# Designing a minibinder for a bacterial MmcQ/YjbR family DNA-binding protein

Target sequence: MTRNDKRDRVTAICEALPGAQHTDQGDHAIYRARGKVFAYFLDNHHGDGILSVCVKSQLGENLDRARLEPERFYLPAYIGPRGWFGMRLDRGRVRWREVAELVEQSYRLTAPKSLIEKLDGARRAPQVISRRPLRSP

Starting binder: GEEEEELKKQMEEAAKTNPKDLKSDEAIEEHGMKYNEADQKMKQSGIPPDSPLGRRFLRARAAFLSFLESQ

A model of the two together, with the target as the first chain:
């Protein structure tokens, strides 16, 4: 997969969530739900060379990921102490199911409650009381 | 070139923001990512850290880091 293919795949994962939109900033993308940032696609080929998706976690979880798997995860400057971590997309095979899980985890920590309720409603079938006189057992 | 001019605009915009005007955790974090991006681009830029813009940016960056520690 190219860098652009990976960007498109991250965009598709992020924008499957209720109310999610992105803006492009150079080679980066910023994913927001009702103005709240829940993910970044970071392409630093003009910097340290790292391609990553950056998401938020509970405090401490991000530190553990970066400590236990430093070849896969890192702490971004400035926002790492606030629960953010980067998952590298430039090394080996990308585990896209894991990307989707981490993106949703971040969305649940950052998005407004009304959007989280919309997500939860979409995952549960609504209960519908149906009047069906001809189908009475 | 065009990438250097965009970096200069990013550095100027970041340096103009008073951290005390950032009214939410979200605003603070978004501002932090602006610095993260500018840091990465400066590594490969022709903008000297000791230029007037470079010094202004690094001074604002130091103030923002101090602000983050106070939170």

All structures and binding outcomes here are computed from models of the complex, not measured.

## 1. M33F, N36E and D39S

The starting binder is the template, the best design so far. On its second helix, Met33 touches target Tyr40, Leu42 and Ile79, Asn36 hydrogen-bonds to the target's Ala77 backbone, and Asp39 to target Tyr78. With M33F, N36E and D39S, is predicted binding tighter, looser or the same?

Looser. The binder shifts: Phe33 and Glu36 turn toward target His28, Ser39 loses steady contact, and the salt bridges rearrange. No single mutation can be blamed.

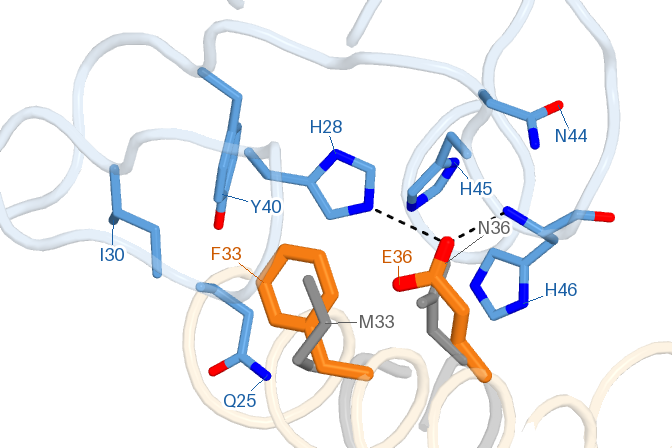
M33F and N36E near target His28, Tyr40 and His46, with the old binder laid onto the new pose (old side chains gray, new orange, target blue). Here and below, any dashes link polar atoms that lie close in one sampled model; a bond that most other predictions lack is treated as absent in the text.

## 2. D39V

Binder Asp39 both rests against and hydrogen-bonds to Tyr78, in a target loop. Is the D39V candidate a weaker or stronger partner?

Much weaker, the prediction suggests, with no reliable binding arrangement. Valine cannot make that hydrogen bond and is less comfortable in a helix, and either could matter.

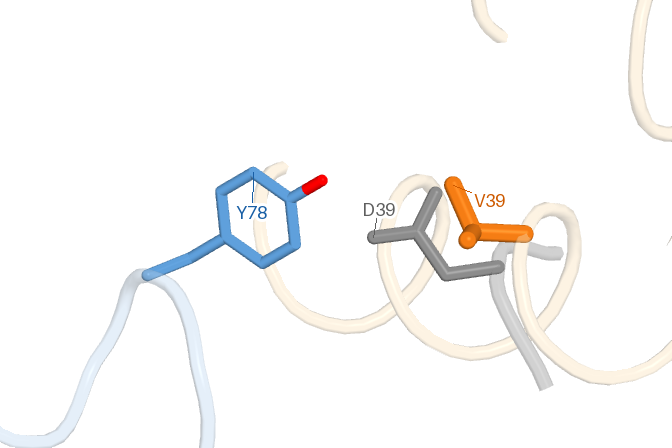
D39V beside target Tyr78, with the candidate laid onto the template's pose.

## 3. Q44H

Binder Gln44, late in the second helix, leans on target His46. Is Q44H expected to keep, gain or lose binding?

It is likely to lose binding. His44 touches target His46 and Gly47, while binder Arg61 loses its hydrogen bond to target Tyr78. These small changes do not clearly explain the decline.

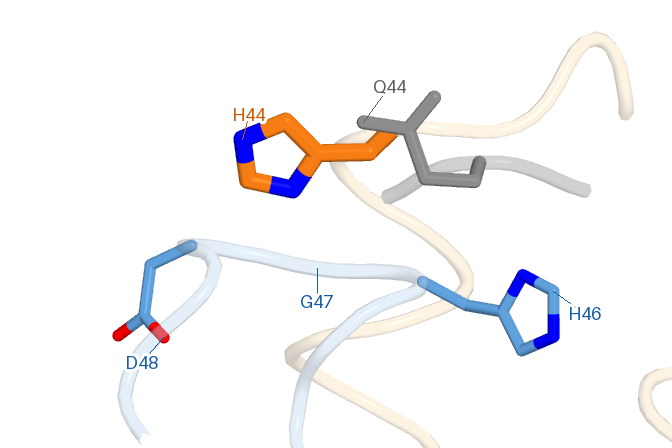
Q44H beside target His46, Gly47 and Asp48.

## 4. N36Y

Binder Asn36 hydrogen-bonds to the target's Ala77 backbone and touches its Tyr78. Weaker or stronger: the binder with N36Y?

Neither, as modelled, so the template stays. Tyr36 lies against target Leu42, Pro76, Ala77 and Tyr78, and this broader packing may offset the lost backbone bond. Binder Arg61 again loses its hydrogen bond, here with no net cost.

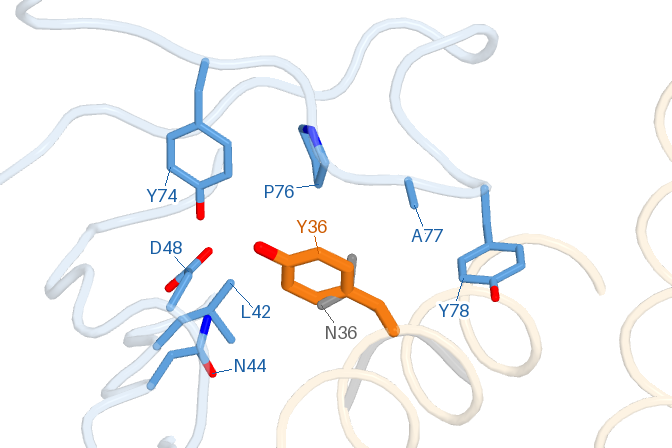
N36Y among target Leu42, Pro76, Ala77 and Tyr78.

## 5. E29D

Binder Glu29 forms salt bridges with target Lys56 and Arg82, hydrogen-bonds to Trp84 and touches Ile79. Which better describes the E29D candidate: stronger than the template, or weaker?

Stronger, by prediction, and it becomes the template. Asp29 keeps these polar links and now nestles against target Trp84 instead of Ile79. The shorter side chain may hold the same charge in place with less flexibility to give up.

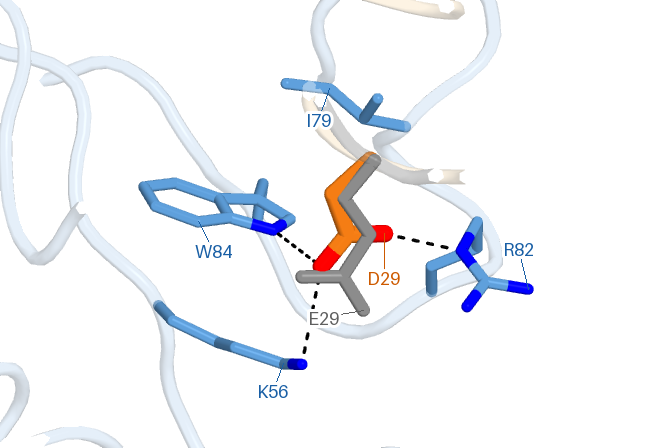
E29D among target Lys56, Ile79, Arg82 and Trp84.

## 6. I28Y

Ile28, on the binder's second helix, rests against target Arg82. If I28Y went in, would the complex be more or less stable?

Far less stable in the model, which finds no dependable placement. Isoleucine's compact, nonpolar shape may suit the arginine's hydrocarbon stem better than a large ring does.

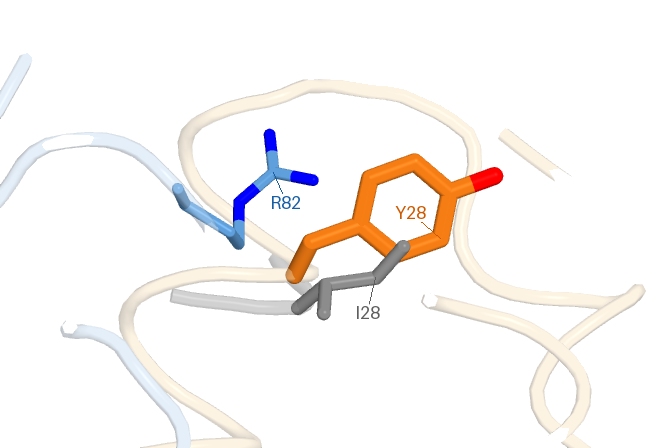
I28Y beside target Arg82.

## 7. E3S, D29Q and R61L

Glu3, on the binder's first helix, grazes target His46. Binder Asp29 pairs with target Lys56 and Arg82, and Arg61, on the third helix, hydrogen-bonds to target Tyr78. What is the verdict on E3S, D29Q and R61L: tighter, looser or the same?

Predicted to be much looser, with no trustworthy pose. Glutamine cannot form salt bridges and leucine's side chain cannot hydrogen-bond, but their effects cannot be separated here.

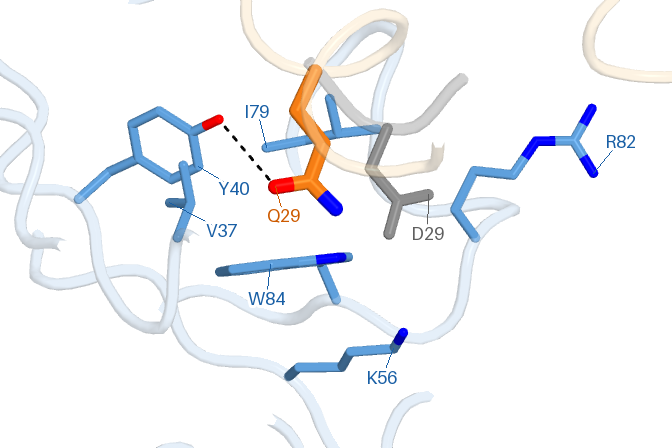
D29Q near target Lys56, Arg82 and Trp84.

## 8. E3K, I28F and Q44S

Binder Glu3 brushes target His46, Gln44 sits against that same histidine, and Ile28 meets target Arg82. Do E3K, I28F and Q44S make a weaker or stronger partner?

Much weaker, it appears from the model. Lys3 has no lasting contact and Ser44 hardly reaches target His46. Phe28 still touches target Arg82, but binder Asp29 no longer lies against it. A ring at 28 may again be unwelcome, though it is only one suspect.

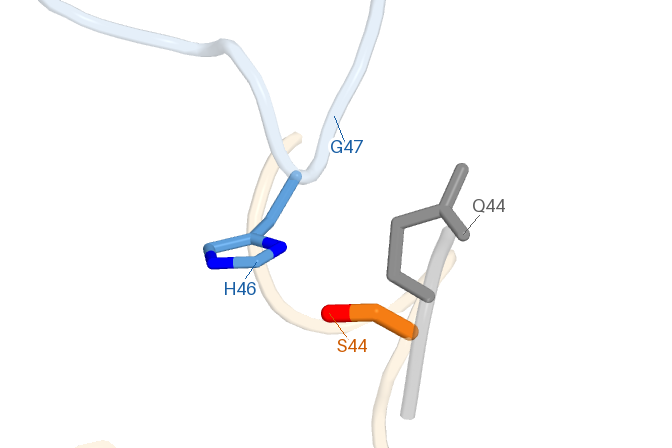
Q44S near target His46 and Gly47.

## 9. Q40V

Binder Gln40 touches target Asn44 and hydrogen-bonds to both the backbone and side chain of target Asp48. Should we expect Q40V to keep, gain or lose binding?

It is likely to lose a great deal. Val40 touches target His45 and His46 instead. Short and nonpolar, it cannot replace the bonds to Asp48, which probably anchor this part of the helix.

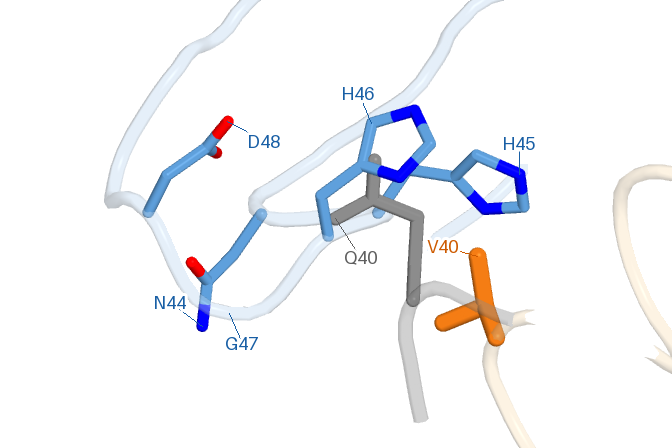
Q40V beside the target stretch from Asn44 to Asp48.

## 10. R61H

Binder Arg61 lies against target Tyr78 and hydrogen-bonds to it. Weaker or stronger: the binder with R61H?

Far weaker by prediction, with no convincing docked position. The hydrogen bond disappeared in candidate 4 without a net penalty, so arginine's long reach or positive charge may be what histidine lacks.

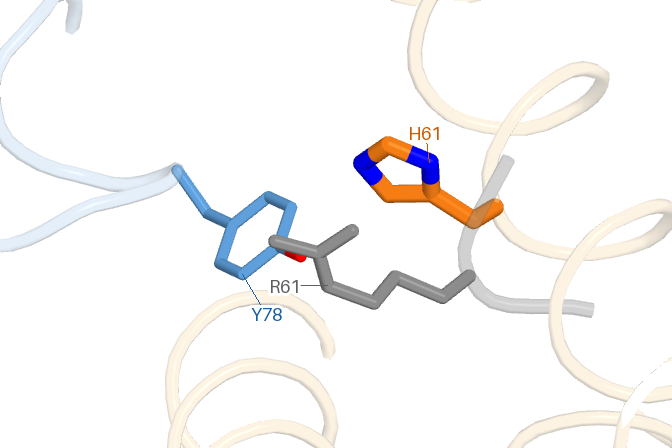
R61H beside target Tyr78.

## 11. A27E, M33A and N36E

Binder Ala27 has no regular target contact, Met33 covers target Tyr40, Leu42 and Ile79, and Asn36 bonds to the target's Ala77 backbone. Is a candidate with A27E, M33A and N36E stronger or weaker than the template?

Much weaker, as computed, and its placement is uncertain. Alanine probably leaves the hydrophobic patch uncovered, but the added negative charges could also contribute.

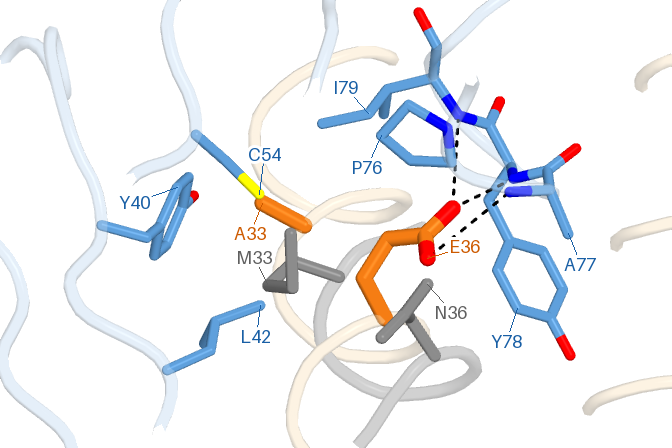
M33A and N36E near target Tyr40, Leu42, Ala77, Tyr78 and Ile79.

## 12. Q40F

Binder Gln40 reaches target Asn44 and hydrogen-bonds to target Asp48. Would Q40F make the complex more or less stable?

Far less stable, the model predicts. Phe40 lies along target His45, His46 and Gly47. Nearby binder residues gain contacts with His45, but binder Met33 leaves target Ile79 and binder Glu37 loses its bond to target Gln25. Since valine also fared badly, the missing polar group seems more important than size.

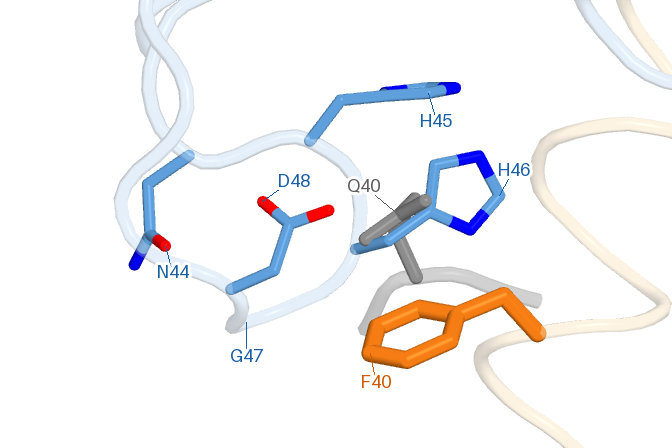
Q40F beside target His45, His46, Gly47 and Asp48.

## 13. I28N, D39P and L65P

Binder Ile28 touches target Arg82, while Asp39 and the third helix's Leu65 both meet target Tyr78. With I28N, D39P and L65P, is binding tighter, looser or the same?

Much looser in the prediction, and no credible pose emerges. Proline lacks the backbone hydrogen a helix needs, so these prolines may distort both helices facing Tyr78. The contribution of Asn28 is unknown.

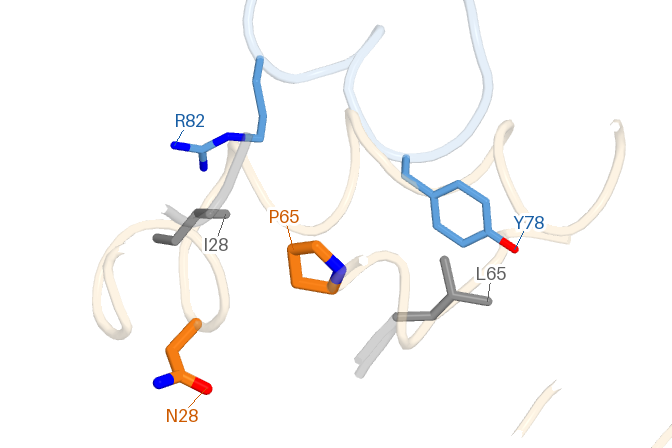
I28N and L65P near target Arg82 and Tyr78, with the candidate laid onto the template's pose.

## 14. D29Y

Binder Asp29 links target Lys56, Arg82 and Trp84. Is the D29Y candidate a weaker or stronger partner?

Weaker, the model indicates. The binder docks differently, with Tyr29 touching target Tyr40, Ala77 and Ile79 and hydrogen-bonding to His45. Losing the negative charge probably releases the helix from its positively charged site.

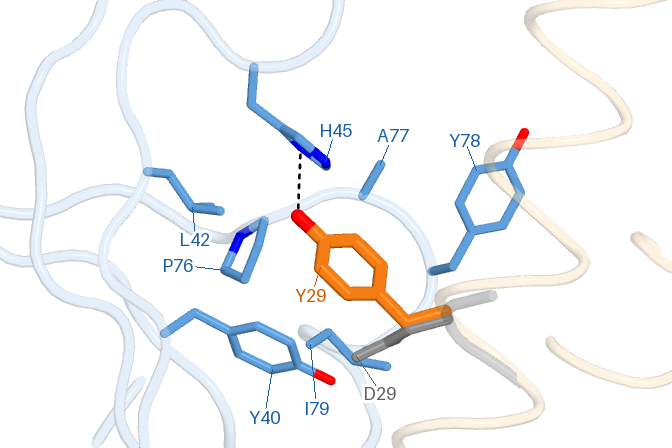
D29Y near target Tyr40, His45, Ala77 and Ile79, with the old binder laid onto the new pose.

## 15. E26N

Glu26, early in the binder's second helix, forms a salt bridge with target Lys36. Is E26N expected to keep, gain or lose binding?

It is likely to gain, and it becomes the template. Asn26 still touches target Lys36 and hydrogen-bonds to the backbone of its neighbors Gly35 and Val37. Bonds to a relatively rigid backbone may be worth more than a salt bridge between flexible side chains.

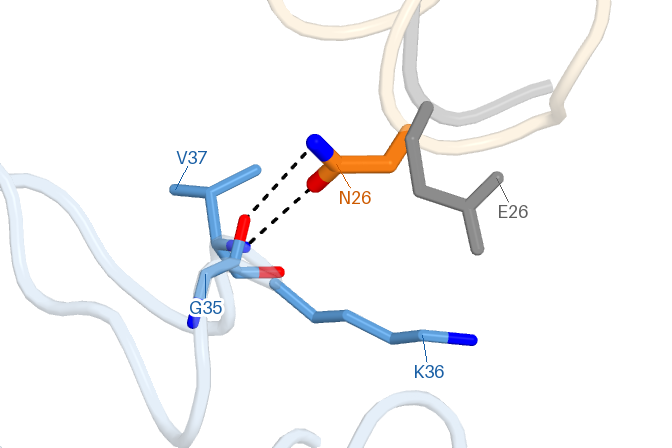
E26N beside target Gly35, Lys36 and Val37.

## 16. N18D, Q44H and L65E

Asn18 sits in a binder loop without steady target contact. Binder Gln44 touches target His46, and Leu65 touches target Tyr78. Weaker or stronger: the binder with N18D, Q44H and L65E?

Stronger, as predicted, so all these mutations are kept. His44 hydrogen-bonds to the target's His46 backbone and touches Gly47. Glu65 maintains contact with target Tyr78, binder Asn36 regains it, and Asp18 stays clear of the target. Q44H alone was unfavorable on an earlier template, where it lacked this backbone bond, so context seems to matter and no single mutation earns the credit.

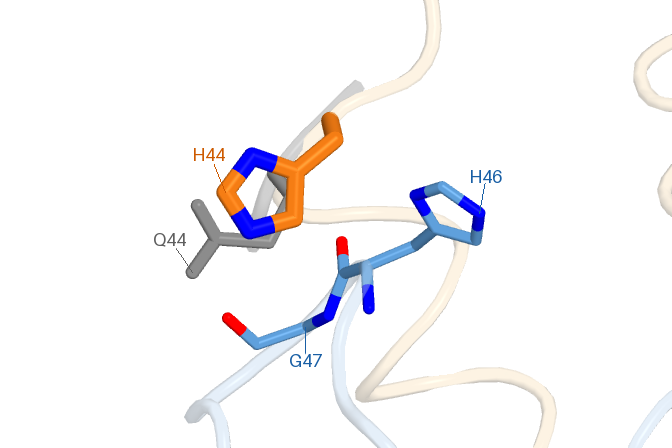
Q44H beside target His46 and Gly47.

## What this target wants

Candidate 16 is the best overall. It carries N18D, E26N, E29D, Q44H and L65E, and is predicted to bind far better than the starting design, with a confidently modelled interface.

Final binder: GEEEEELKKQMEEAAKTDPKDLKSDNAIDEHGMKYNEADQKMKHSGIPPDSPLGRRFLRARAAFESFLESQ

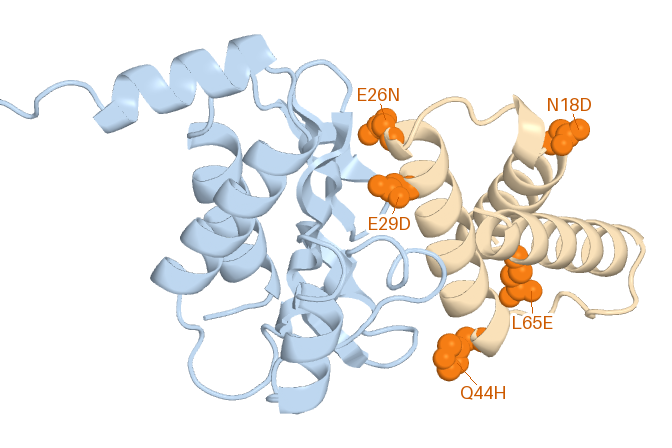
The final complex, with the target pale blue, the binder pale orange and the changed side chains as orange spheres.

The predictions favor a second helix held by well-placed polar groups. Binder position 29 prefers a short acid facing target Lys56, Arg82 and Trp84, position 26 an asparagine reaching the target backbone, and position 40 a glutamine bonding to target Asp48. Binder Ile28 against target Arg82 and Met33 over target Tyr40 and Leu42 provide packing worth keeping. Binder Asp25, Glu30 and Glu37 pair with target Arg82, Arg32 and Gln25, respectively, but are untested.

Target Tyr78 is the other focus, surrounded by binder Tyr35, Asn36, Asp39, Arg61, Phe64, Glu65 and Leu68. Here the models favor retaining Asp39 and Arg61, while position 36 tolerates tyrosine. His44 and Glu65 are supported only in combination with Asp18.

The predictions argue against removing the charge at binder position 29, placing nonpolar side chains at 39 or 40, putting an aromatic ring at 28 or shortening Arg61, and probably against prolines within the helices.